A nanobody against a CopY-family repressor

The target was a transcriptional repressor of the CopY family from Bacteroidota, and the sequence used may represent a single domain of the protein.

Target sequence: MKKLTAAEEQIMQTLWSLGEGGFMKDILEHLADTKPHYNTVGTLLKILVEKQFVGIKNPNRNNFYYPLVTKEEYSASGIKALTENYFQGSYTKVVSFLVDKKEMSIEDLEFLLSQLKKKGK

Starting nanobody (VHH) sequence: QLQLVESGGGLVQAGGSMRLSCAASGSISGYTMGWHRQAPGKQRELVAAIGDYRTFYDDSVKGRFTISRDNTKNTVYLQMNSLKVEDTAVYYCARLDLEALDYSYWGQGTQVTVSS

Here is the predicted structure of the unmutated complex.
């Protein structure tokens, strides 16, 4: 999966938050607090279309932008790449690192284990 | 210039199935391809799209239609199952044009008619 810049990811986060996508107006309104230039958003959308992360439909000659890559797929790809690059492909090492850095607690692990045992298989 | 030719349309009873094909005169690898339809009196609408990662489906066809591609044959397919009278339309294949940020290279279309 192609890597995104922070700006490109922000656009994708906006599209995922809009559900099934949005018009340029919807995207700009969602980003109003950051006050981005609409030309910058248009350029980022073109890049994301080129990377095939974003698709277009144009009801009434107005482009509607929708994600072709789900947040779940992008996140899974990112975790996999991070795990391969820095943890020798071991998700156990990732979890150990998070516990060592106090980003996860032993209580978190105990809770996860209990939830998995409740599913029974 | 890229040319797209749709085929496979015809008359089918409601509840039936049909498979459309879109043959391209050049490579479609690395491009987003889309099936659109235009019913009488309505605007042309995107039905399904296929890129490198995933497919997109309009809510009206989710679970009934399947878009696929064969890049070695430069062909895109639309498998249509559980057809309804409201699926009656001319179906068009197009390629997403990155410079225009819109679909281009429209074929002549293939008529799909679903009878009750």
């Amino acid at each position: 999966m192609k890597k995104l810049t922070a700006a490109e990811e922000q656009i994708m986060q906006t599209l995922w938050s809009l559900g099934e996508g949005g018009f340029m107006k919807d995207i700009l309104e969602h980003l109003a607090d950051t006050k981005p230039h609409y030309n910058t958003v248009g350029t980022l959308l073109k890049i994301l279309v080129e990377k095939q992360f974003v698709g277009i439909k144009n009801p009434n000659r107005n482009n509607f932008y929708y994600p072709l890559v789900t947040k779940e797929e992008y996140s899974a790809s990112g975790i996999k790449a991070l795990t391969e690059n820095y943890f020798q492909g071991s998700y156990t090492k990732v979890v150990s690192f998070l516990v060592d850095k106090k980003e996860m607690s032993i209580e978190d692990l105990e809770f996860l284990l209990s939830q998995l045992k409740k599913k029974g298989k | 210039q890229l040319q797209l030719v749709e085929s496979g349309g015809g008359l089918v009873q409601a509840g039936g199935s049909m498979r459309l094909s879109c043959a391209a005169s050049g490579s479609i690898s690395g491009y987003t391809m889309g099936w659109h339809r235009q019913a009488p009196g309505k605007q042309r609408e995107l039905v399904a799209a296929i890129g490198d990662y995933r497919t997109f489906y309009d809510d009206s066809v989710k679970g009934r239609f399947t878009i696929s591609r064969d890049n070695t044959k430069n062909t895109v397919y639309l498998q249509m199952n559980s057809l309804k009278v409201e699926d009656t339309a001319v179906y068009y294949c197009a390629r997403l044009d990155l410079e225009a940020l819109d679909y281009s290279y429209w074929g002549q279309g293939t008529q799909v008619t679903v009878s009750s």

The site on the target comprised a helical face bearing K46, V49 and E50, strands bearing I56, K57, Y65 and Y66, and loop residues including Q52, N58, N60, N63 and L68. In the starting model, the binder's CDR3 lay against the helix and target I56, its CDR2 reached target Q52, K57, Y66 and L68, and its framework added further contacts. Both chains are numbered sequentially, without an antibody numbering scheme.

All structures, and all effects of mutations on binding, were computed rather than measured. Each mutant of the binder was made from, and compared with, the best design up to that point, called the reference.

The mutant T32→V/F56→W was superior to the starting design by the score. In CDR1, threonine had only grazed target Q52, whereas valine packed against it. In CDR2, tryptophan kept the contacts of phenylalanine with target K57 and Y66, offering a broader ring to the lysine's aliphatic stem and the tyrosine. Their separate effects could not be told from this mutant, and both mutations were carried forward.

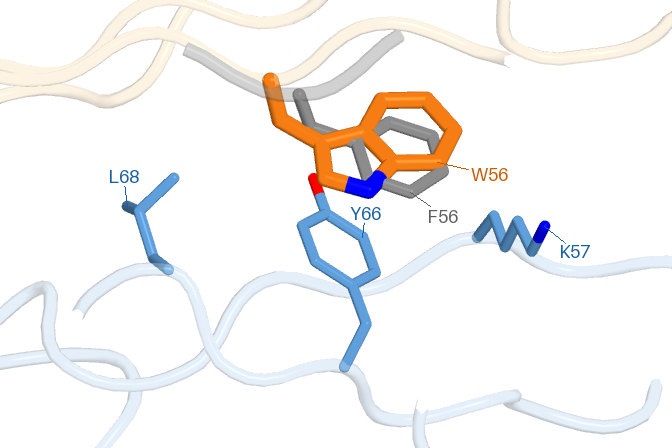
F56→W beside target K57, Y66 and L68, with the old side chain in gray, the new one in orange and target residues in blue. Only one of the repeated predictions is pictured each time, with dashes for its possible hydrogen bonds; the text counts only contacts that most of the models share.

D52→T/L98→Q was predicted to be tolerated, without gain. Threonine in CDR2 preserved the hydrogen bonds to target Q52 but not the aspartate's packing against it. Glutamine in CDR3 lay against target V49 and E50 as leucine had, while binder D102 stopped packing against target N58. A polar residue thus appeared acceptable at position 98, and the reference was unchanged.

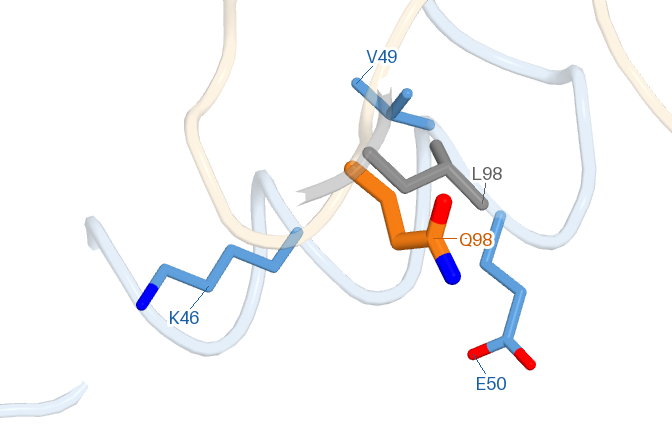
L98→Q with target K46, V49 and E50.

With W56→R/L101→S, predicted affinity fell sharply. Binder W56 had rested on target K57 and Y66, and L101 of CDR3 on target K46, V49 and I56. The mutant could not be placed reliably, so its contacts were unknown. Either a positive charge beside target K57 or the loss of leucine's nonpolar surface might have been responsible, and neither mutation was kept.

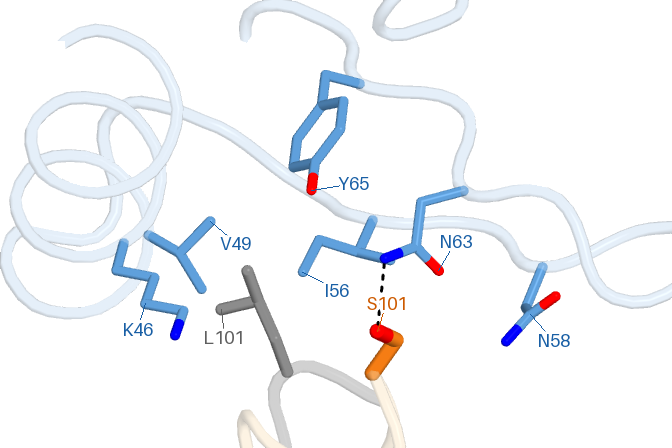
L101→S with target K46, V49, I56, N58, N63 and Y65.

W56→H was predicted to destabilize the complex. Histidine still met target Y66 but no longer packed against K57, which suggested that, in this background, the smaller and more polar ring covered the strand surface less well. Tryptophan was retained.

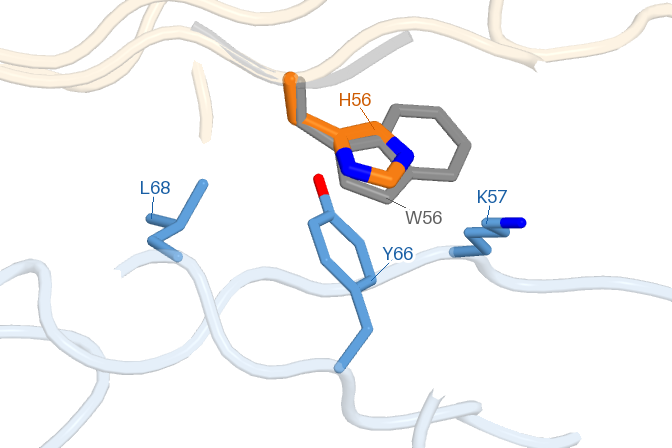
W56→H beside target K57, Y66 and L68.

The mutant L101→W was inferior by the score and was discarded. Tryptophan kept the packing against target K46, V49 and I56 and formed a hydrogen bond to Y65, but the backbone hydrogen bond to target N63 disappeared. Binder D52 also lost packing and a hydrogen bond with target Q52, and binder L98 lost contact with target V49. The larger ring seemed to have been accommodated at the expense of the surrounding interface.

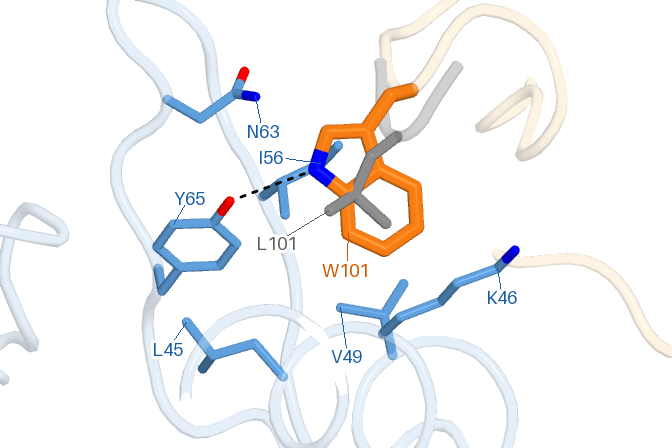
L101→W among target L45, K46, V49, I56, N63 and Y65.

Y31→W/Y103→E was predicted to be severely damaging. In the reference, Y31 of CDR1 only brushed target Q52, and Y103 of CDR3 was similarly marginal to target I56 and Y66. No dependable model of the mutant complex emerged, and such light contacts did not explain so large a loss. Both tyrosines stayed.

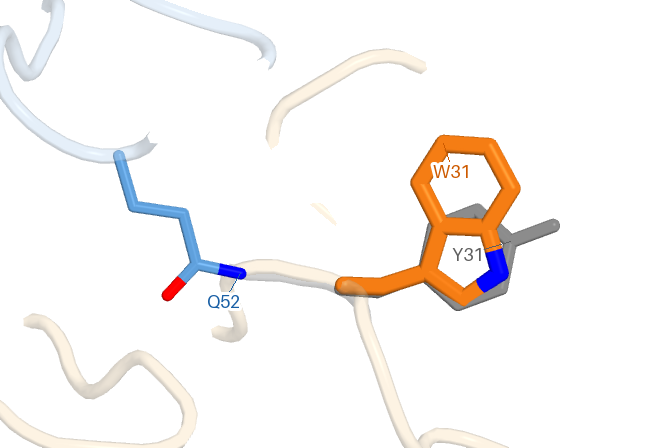
Y31→W near target Q52, with the mutant superimposed on the earlier design's pose.

On introducing L98→W, predicted affinity rose substantially, and this mutant became the reference. Tryptophan contacted the same helical residues as leucine, target V49 and E50, while binder D102 lost its hydrogen bond and packing with target N58. The indole may have covered the helix more fully, but the contacts alone did not account for the gain.

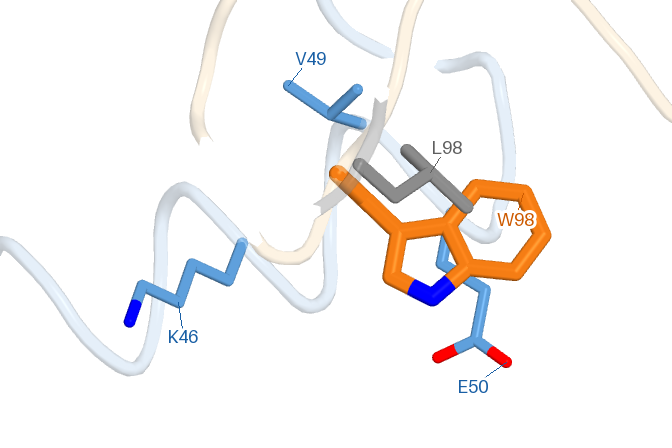
L98→W against target K46, V49 and E50.

The reversion V32→T left predicted affinity about the same and was not adopted. Valine's packing against target Q52 gave way to glancing contacts with Q52 and L68, while binder Q43 and D102 gained hydrogen bonds to the target's N60 backbone and N58, respectively. This pointed to F56→W as the likelier source of the first improvement, although the background had since changed.

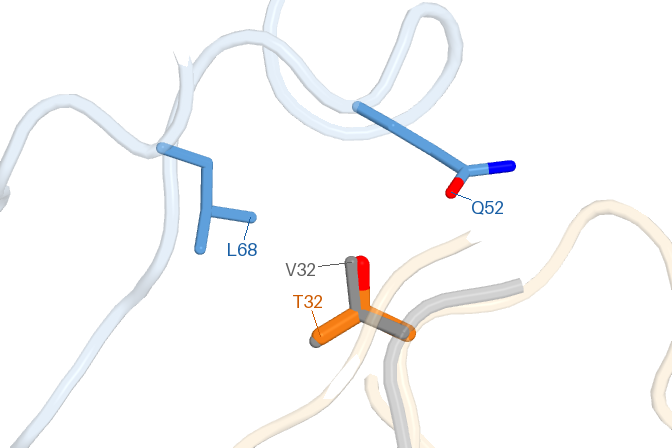
V32→T near target Q52 and L68.

G30→I/W56→R was far inferior by the score and was set aside. The backbone of G30 in CDR1 had formed a hydrogen bond with target Q52, and binder W56 had covered target K57 and Y66. The mutant had no trustworthy binding pose. A branched residue in place of glycine could have strained the loop, but any such effect was confounded with that of the arginine.

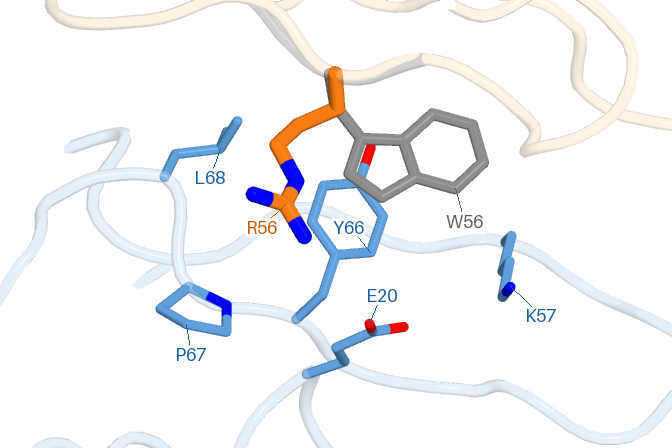
W56→R with target E20, K57, Y66, P67 and L68, the mutant overlaid on the earlier design's pose.

L96→F was predicted to destabilize the complex greatly. This CDR3 leucine had sat against target V49 and I56, where helix and strand met, and with phenylalanine the binder could not be positioned with confidence. Since both side chains are hydrophobic, the difficulty was probably the size and rigidity of the ring. Leucine was kept.

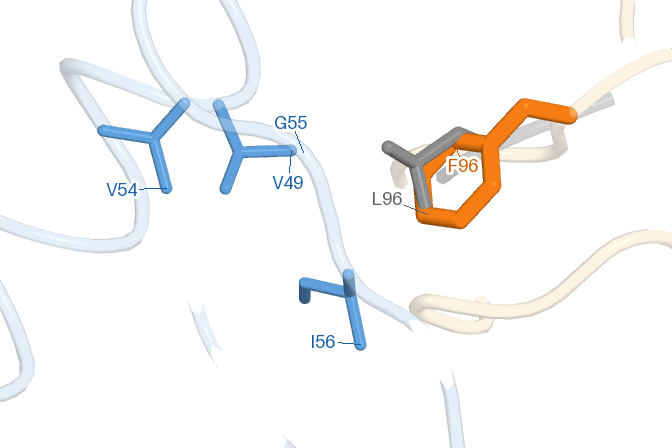
L96→F with target V49, V54, G55 and I56.

W98→H was comparable to the reference by the score and did not replace it. Histidine lay against target V49 and E50 just as tryptophan had, so the full bulk of the indole was apparently unnecessary.

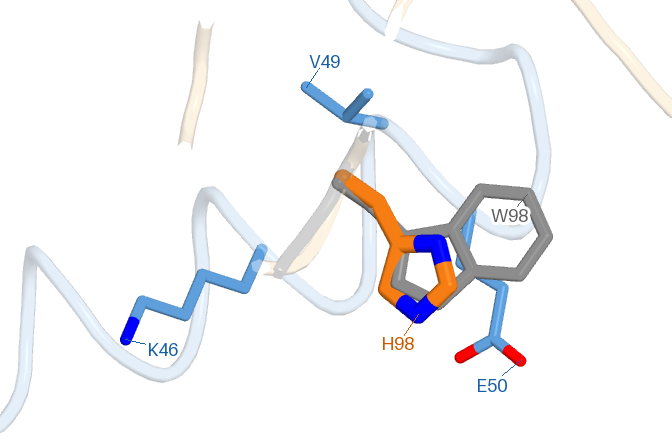
W98→H beside target K46, V49 and E50.

For W56→S/W98→K, predicted affinity decreased steeply, and the reference stood. Serine formed a hydrogen bond to target Y66 but gave up the packing against K57 and Y66. Lysine maintained the contacts with target V49 and E50 and added a salt bridge to E50. The new polar interactions seemed not to compensate for the missing ring at position 56, although neither mutation was tested alone.

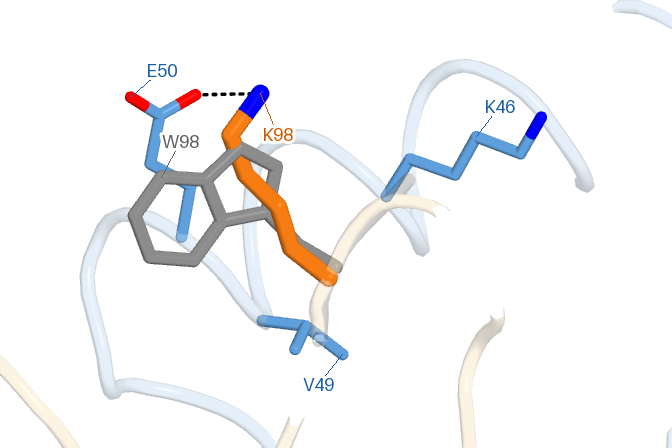
W98→K with target K46, V49 and E50.

The combination W56→H/W98→S was predicted to be neutral and was not carried forward. Histidine again contacted target Y66 without K57, and serine stayed against target V49 and E50. Because W56→H alone had been unfavorable in an earlier background, serine may have offset its cost, though the contacts did not show how.

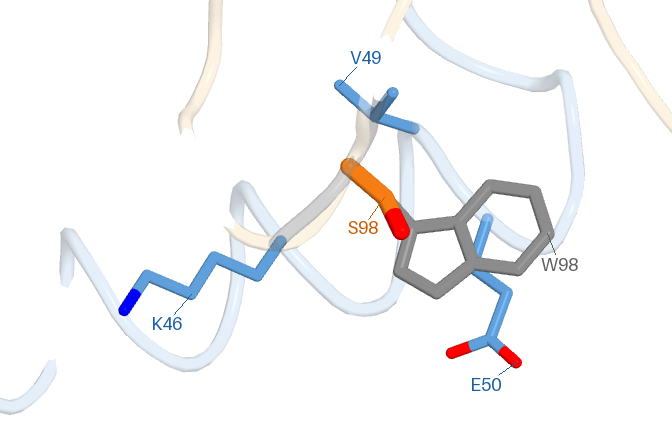
W98→S against target K46, V49 and E50.

The single mutation W56→R was predicted to be highly damaging and was rejected. With the indole removed from target K57 and Y66, no credible arrangement of the complex was found. Arginine would have brought a flexible, positively charged chain next to a lysine, a plausible reason for the loss. This mutation could therefore have sufficed to explain both earlier double mutants that contained it, leaving the effects of L101→S and G30→I unresolved.

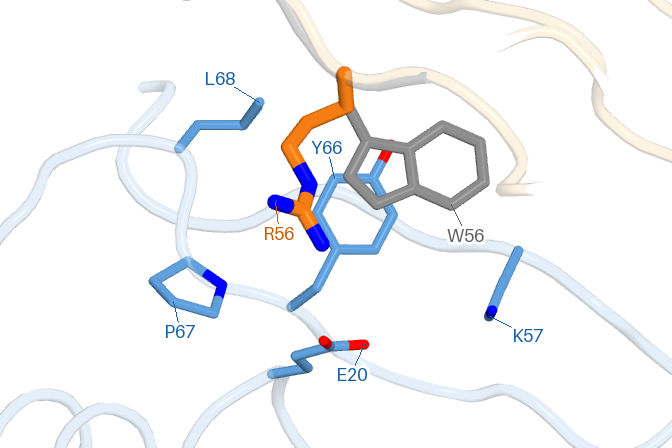
W56→R among target E20, K57, Y66, P67 and L68, with the mutant placed in the earlier design's pose.

Predicted affinity fell markedly with D52→G/Y103→E, and neither mutation was retained. Binder D52 had packed against and hydrogen-bonded to target Q52, whereas binder Y103 had scarcely reached target I56 and Y66. The mutant's pose was too uncertain to interpret. Glycine may have loosened CDR2, but Y103→E was now common to two large losses, suggesting that this tyrosine mattered beyond its contacts, perhaps by supporting CDR3.

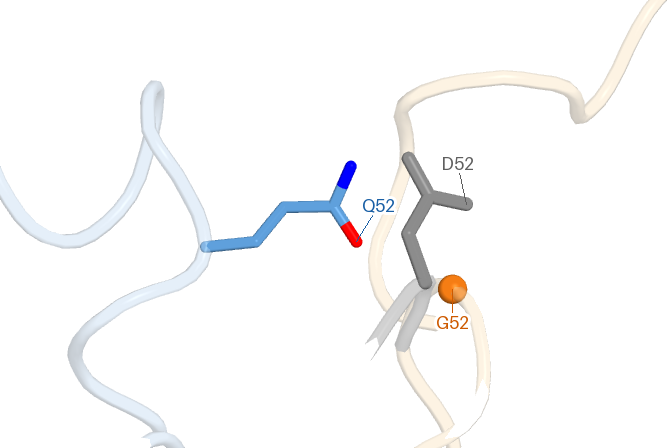
D52→G beside target Q52, with the mutant superimposed on the earlier design's pose.

D52→A/W98→A was predicted to stabilize the complex and became the reference. Alanine at position 52 lacked the aspartate's side-chain hydrogen bond but kept the backbone hydrogen bond and packing with target Q52. Alanine at position 98 still touched target V49 and E50. Binder L96 gained contact with target G55, while binder L101 lost contact with target V49. The smaller side chains may have let the loops settle differently, but neither could be credited separately.

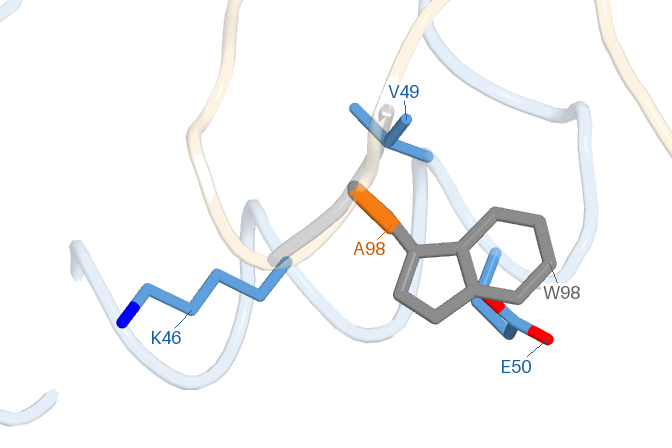
W98→A with target K46, V49 and E50.

This last mutant was the best design overall. It differed from the starting nanobody by T32→V/D52→A/F56→W/L98→A and was far superior to it by the score.

Final nanobody sequence: QLQLVESGGGLVQAGGSMRLSCAASGSISGYVMGWHRQAPGKQRELVAAIGAYRTWYDDSVKGRFTISRDNTKNTVYLQMNSLKVEDTAVYYCARLDAEALDYSYWGQGTQVTVSS

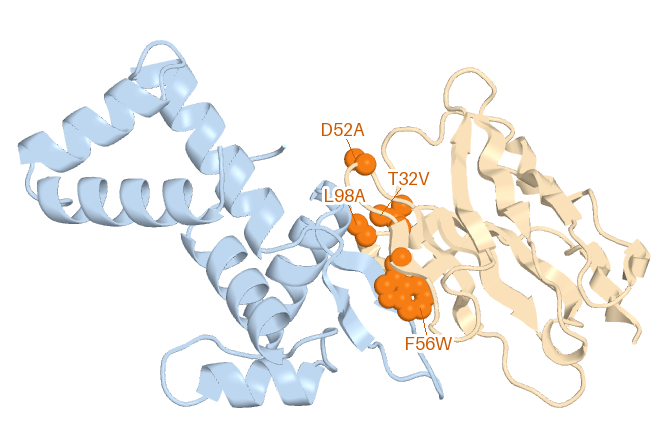
The whole final complex, with the target in pale blue, the binder in pale orange and side chains that differ from the start as orange spheres.

Taken together, the predictions favored a broad aromatic side chain at binder position 56, lying across target K57 and Y66. Tryptophan served best, histidine was unfavorable alone but tolerated in one combination, and arginine was consistently associated with large losses. In CDR3 they favored leucine over the larger aromatic residues tried at positions 96 and 101, on the nonpolar surface around target I56. Position 98, facing target V49 and E50, was permissive and followed no simple size rule: tryptophan and histidine both did well, as did alanine in company with A52. Target Q52 was held by backbone hydrogen bonds from binder G30 and A52, so an acidic side chain at position 52 was dispensable, and either valine or threonine served at position 32.

The final model also included contacts that no mutation tested. Binder Y53 packed against target M1, Q52, F53 and V69, and binder L46 against target K57 and Y66. Binder R54 and E99 formed salt bridges with target E73 and K46, and binder Q43 and D102 formed hydrogen bonds with target N60 and N58, respectively. Within that setting, the predictions favored keeping W56, L96 and L101 while avoiding arginine at position 56 and added aromatic bulk at 96 and 101. Less certainly, since these appeared only in double mutants, they argued against serine at position 56 and glutamate in place of Y103.